User: The target is a bacterial phage-derived Gp49-like protein: MGFIRYFPDDNSSSSNRLKKLIEEEFKNKNKKLFKRLEVELAKMDLIGADYIFSVLEEERGFNNKKKKIVVLESNFYELRVPKQSKEGVFRVYFTIFPDNKKIMILDAEYKTEKEPKRLEPARNKLKRLKKEAGWNE

The starting design is a 68-residue minibinder: MKMSEEELEELAEKMFEYFKKNGSPGSVLVQYLFIENAVHRYAKENGFDEETTDDLMLRLLRLLKEYV

Where do they meet?

Expert: Mainly along a helical stretch of the target, where nonpolar V39, A42, L46 and I47 lie among charged K32, K35, R36, E38, K43 and D45. The binder faces it with its second and third helices. All structures and outcomes here are computed, and none comes from an experiment.

User: What does E50→Q do in the binder's third helix?

Expert: It scores level with the start, which remains the running best. The salt bridge to target R36 becomes a neutral contact, so that charge pair appears dispensable.

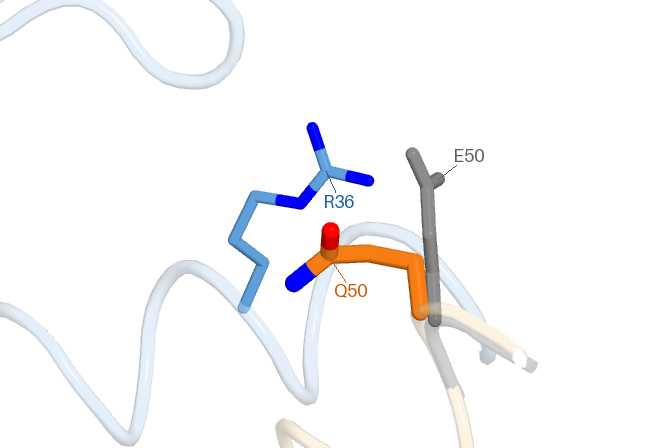
E50→Q beside target R36, with the old side chain gray, the new one orange and target residues blue. These views use one predicted model apiece and draw its polar contacts as dashes; the text counts only contacts that most of the models share.

User: And K14→E/D55→S?

Expert: The design scores about the same. Binder position 14, in the first helix, has no lasting contact with the target, and position 55 only grazes target K35 as either residue.

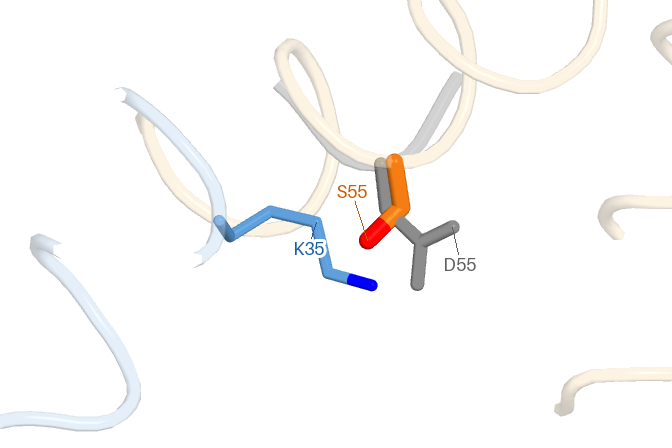
D55→S near target K35.

User: What about L58→Y?

Expert: That scores below the running best. Leucine in the third helix rests against target E38 and V39. Tyrosine also reaches A42, but binder R62 loses its salt bridge to E38, suggesting that the ring crowds its neighbor.

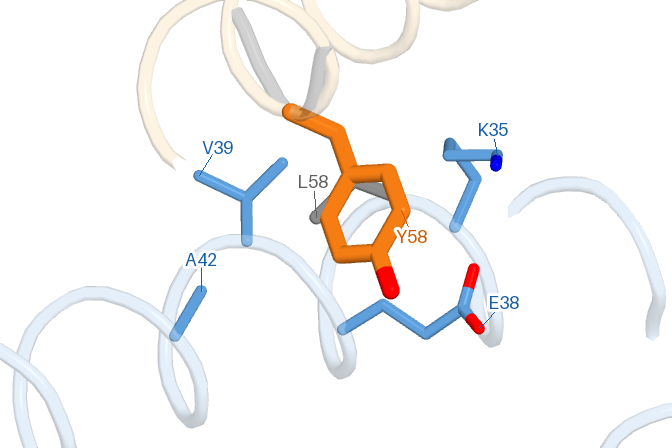
L58→Y with target K35, E38, V39 and A42.

User: How does E50→W fare?

Expert: It scores below the running best. Tryptophan trades the salt bridge to target R36 for contact with K32 and R36, while binder E51 pairs with K32. Glutamine gives up the same bridge harmlessly, so the large ring is the likelier problem.

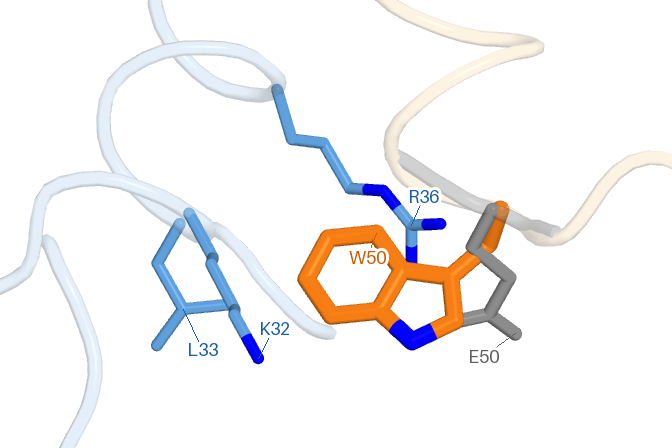
E50→W with target K32, L33 and R36.

User: And L58→D?

Expert: It scores far below, and the binder cannot be placed reliably. Aspartate probably takes nonpolar cover away from target V39 while putting a negative charge beside E38.

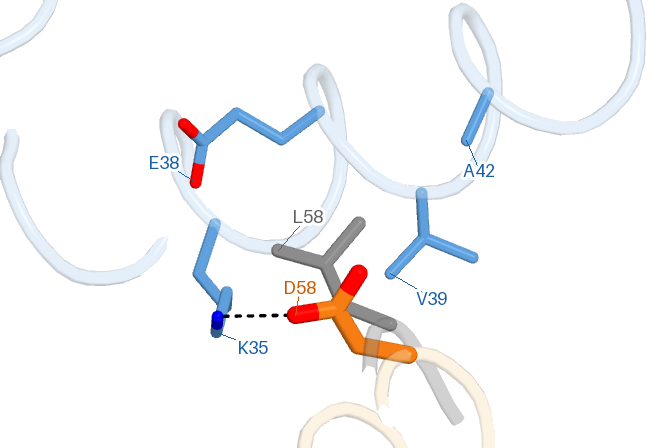
L58→D with target K35, E38, V39 and A42.

User: What happens with V68→T, at the binder's tail?

Expert: Essentially nothing changes. Both side chains merely brush target L46, so a more polar one seems to cost little.

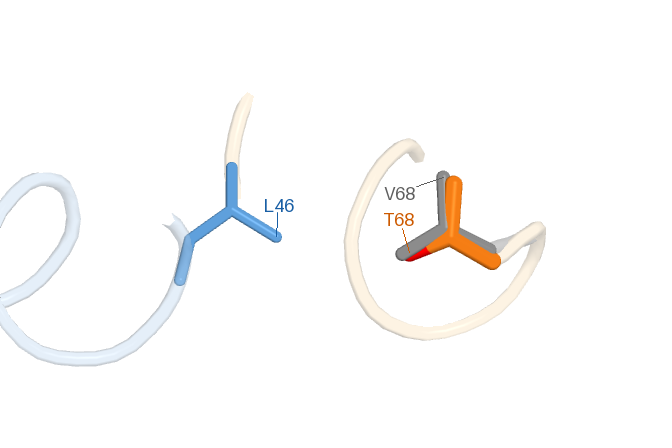
V68→T near target L46.

User: And E36→P/M57→E?

Expert: This design scores far below the running best, with no trustworthy docked structure. Originally, binder E36 pairs with target K43 and binder M57 lies against V39. Proline may disrupt the second helix and glutamate may bury a charge, but their effects cannot be separated.

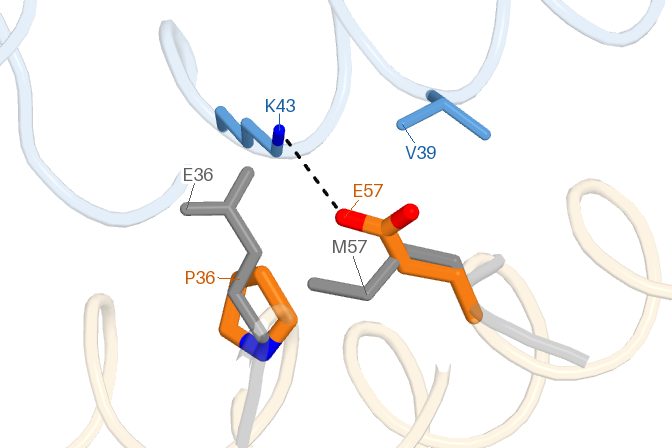
E36→P/M57→E with target V39 and K43.

User: How about Y32→F/D55→G?

Expert: It scores on a par with the running best. In the second helix, phenylalanine loses tyrosine's hydrogen bond to target K43 but still lies against K43, I47 and Y51, so the ring seems to matter more than the hydroxyl. Position 55 stays at the fringe of target K35.

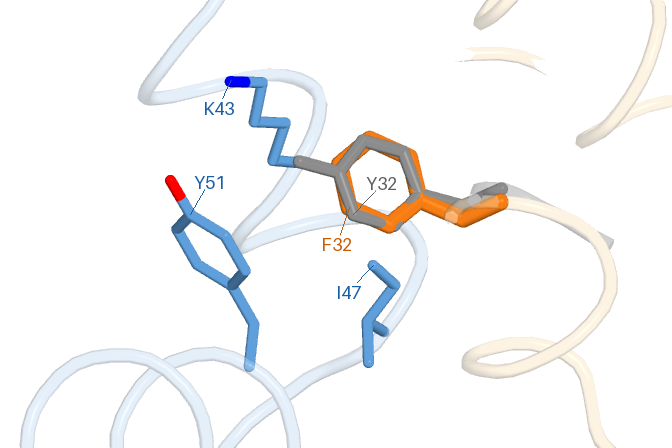
Y32→F with target K43, I47 and Y51.

User: What comes of R62→M/L64→Y?

Expert: It scores far below. Methionine gives up the salt bridge to target E38 and only skims A42. Tyrosine stays on target L46, but binder K65 slips off that residue, while binder V28 gains I47. Lost charge pairing and added bulk could both contribute.

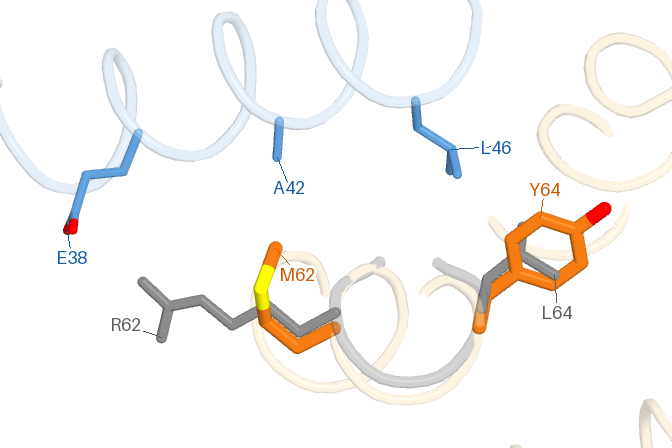
R62→M/L64→Y with target E38, A42 and L46.

User: And E50→D?

Expert: The result is a tie with the running best. The shorter acid still forms the salt bridge to target R36.

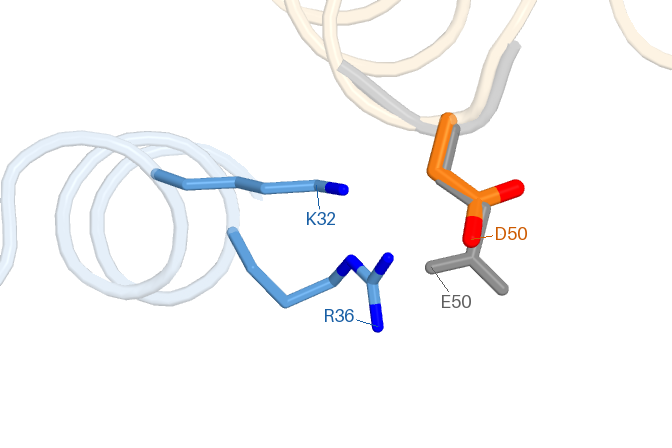
E50→D with target K32 and R36.

User: What does M57→F do?

Expert: Alone, it scores far below the running best. Phenylalanine keeps target V39 and adds K43, and binder D55 settles against K35. However, binder E36 loses its salt bridge to K43, and binder Y32 leaves target Y51. A rigid ring apparently disturbs a spot that flexible methionine fits.

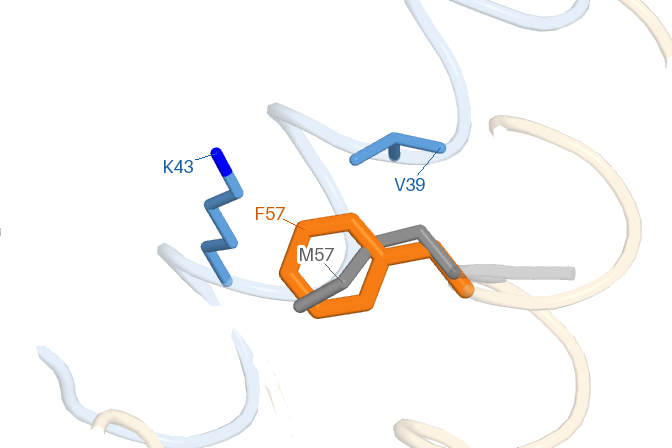
M57→F with target V39 and K43.

User: And L58→F/K65→S?

Expert: Together they score far below. Like tyrosine, phenylalanine at 58 adds target A42 while the bridge from binder R62 to E38 disappears. Serine loses lysine's salt bridge to target D45 and most of its contact with L46. Both acids thus lose their partners, which may explain the size of the drop.

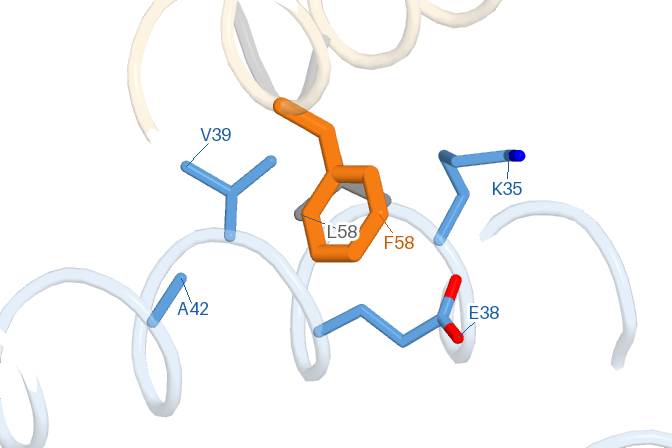
L58→F with target K35, E38, V39 and A42.

User: What about D54→E/K65→S?

Expert: This pair also scores far below the running best. The longer acid at 54 touches target R36 without the former salt bridge, and serine again gives up D45 and most of L46. Binder V28 gains target I47, while Y32 loses Y51. K65→S is a suspect in both designs, though it never appears alone.

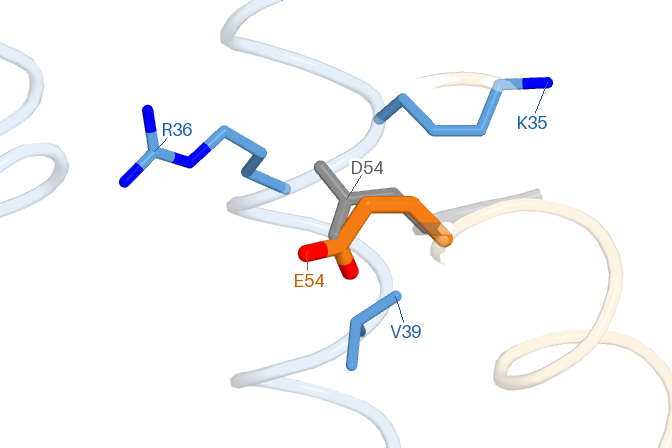
D54→E with target K35, R36 and V39.

User: And V28→T/L61→H?

Expert: It scores below the running best. Threonine in the second helix extends from target L46 to I47, and histidine in the third from A42 to L46. Binder E51 pairs with target K35, but binder R62 loses E38, and Y32 shifts onto L46, losing Y51 and its hydrogen bond to K43. Polar groups plausibly suit this nonpolar patch poorly, though either mutation could be responsible.

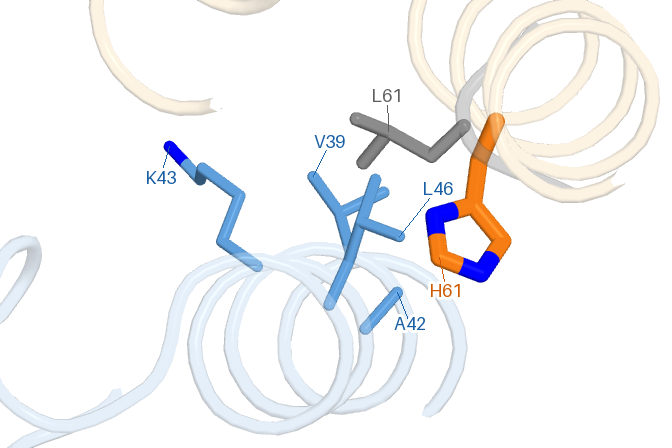
L61→H with target V39, A42, K43 and L46.

User: What if the charge is reversed with E50→R?

Expert: The design scores about even. Arginine lies against target R36, putting like charges where the salt bridge was. Water may screen the repulsion at this end of the interface.

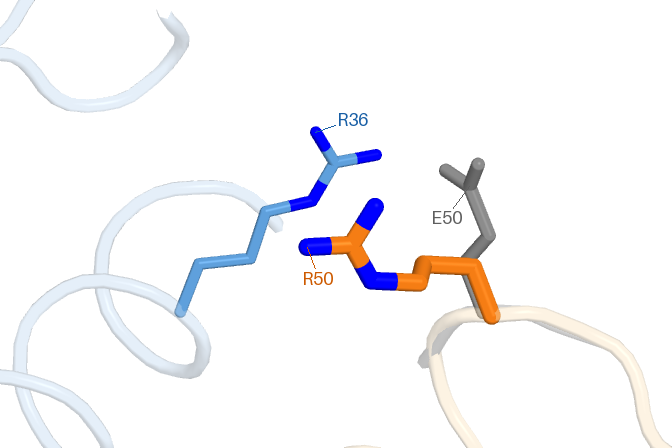
E50→R beside target R36.

User: And L61→I?

Expert: It scores above the start and becomes the running best, so I61 carries forward. Where leucine touches target A42, isoleucine covers both A42 and L46. Binder V28 gains target I47, and Y32 trades Y51 for L46. The branched side chain seems to seat the binder more snugly on the nonpolar patch, without histidine's polarity.

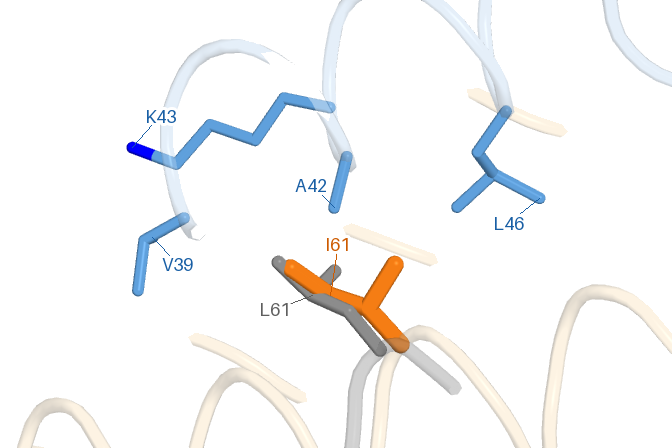
L61→I with target V39, A42, K43 and L46.

User: On that background, what does D55→E/L64→Y do?

Expert: It scores below the new running best. Glutamate reaches target K35 for a salt bridge, but binder E50 loses the one it makes to K32 in this background. Tyrosine touches target L46 just as leucine does. Both designs containing Y64 fall back, which hints at excess bulk without isolating it.

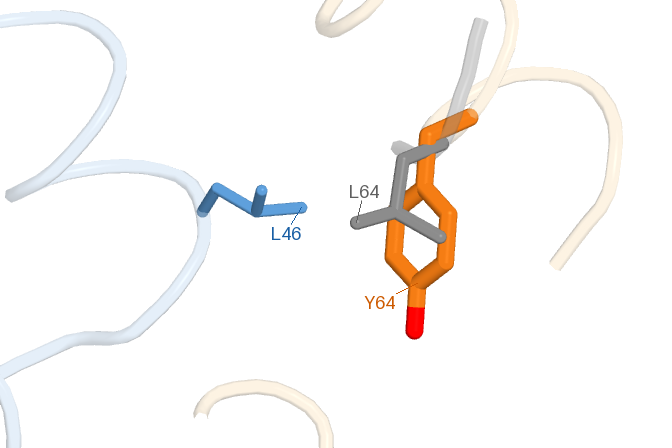
L64→Y beside target L46.

User: And E50→R, now alongside I61?

Expert: It scores level with the running best. Arginine gives up bridges to target K32 and R36 and sits against the like-charged R36. Binder D54 loses its bridge to R36 too, while D55 gains one to K35, perhaps in compensation.

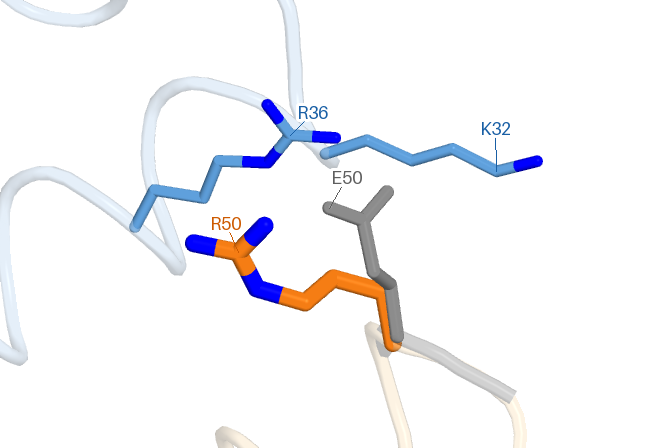
E50→R with target K32 and R36.

User: What about L8→A/E51→L?

Expert: This scores above the running best and replaces it. Binder position 8, in the first helix, stays clear of the target. At 51, glutamate has no stable contact in this background, whereas leucine lies against target K35, presumably along its nonpolar stem. Binder D55 also pairs with K35, E50 leans on K32, and M57 gains contact with V39. That points toward L51, although a contribution from A8 cannot be excluded.

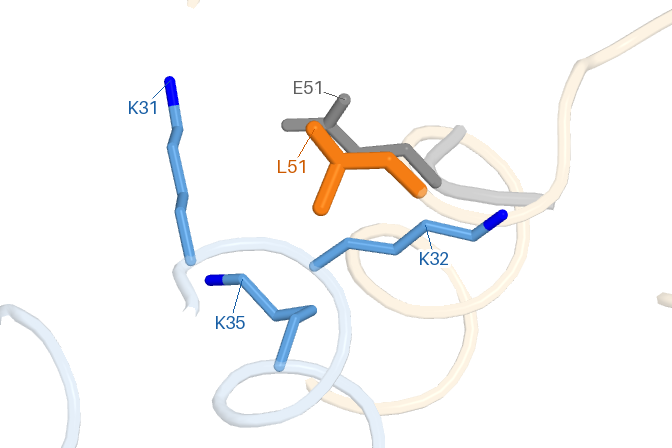
E51→L with target K31, K32 and K35.

User: Which design is best overall?

Expert: That last one, carrying L8→A/E51→L/L61→I, which scores far above the start and has a confidently predicted interface: MKMSEEEAEELAEKMFEYFKKNGSPGSVLVQYLFIENAVHRYAKENGFDELTTDDLMLRLIRLLKEYV

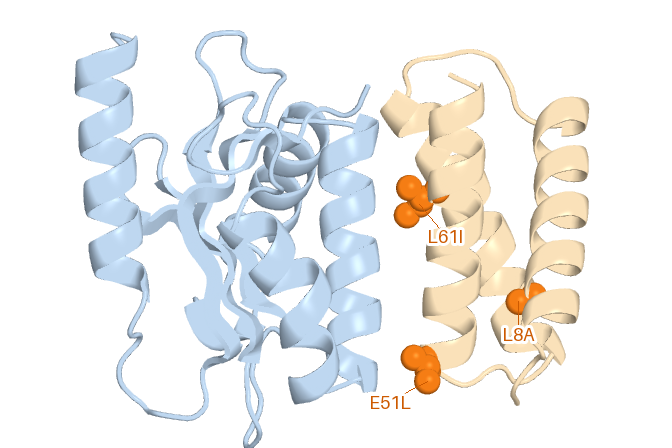
The final complex, with the target pale blue, the binder pale orange and side chains that differ from the start as orange spheres.

User: So what does this target want from a binder?

Expert: The predictions favor nonpolar side chains of moderate size along the target's helix: binder M57 and L58 over V39, I61 over A42 and L46, and V28, L29 and L64 around L46 and I47. Isoleucine at 61 is the one gain traced to a single mutation. At binder position 32, either tyrosine or phenylalanine appears to serve.

Around that core, the best design keeps complementary charges, with binder E36 facing target K43, D54 facing R36, R62 facing E38 and K65 facing D45, though none is tested alone. Target K35 seems well matched by leucine at 51 with an acid at 55. Binder positions 14, 55 and 68 look tolerant, and 50 accepts either charge or glutamine.

The predictions argue against aromatic rings at 57 and 58, aspartate at 58 and tryptophan at 50. With less certainty, they also disfavor proline at 36, glutamate at 57, polar residues at 28 or 61, tyrosine at 64 and serine at 65. Extra contact tends not to pay when it displaces the salt bridges flanking the core.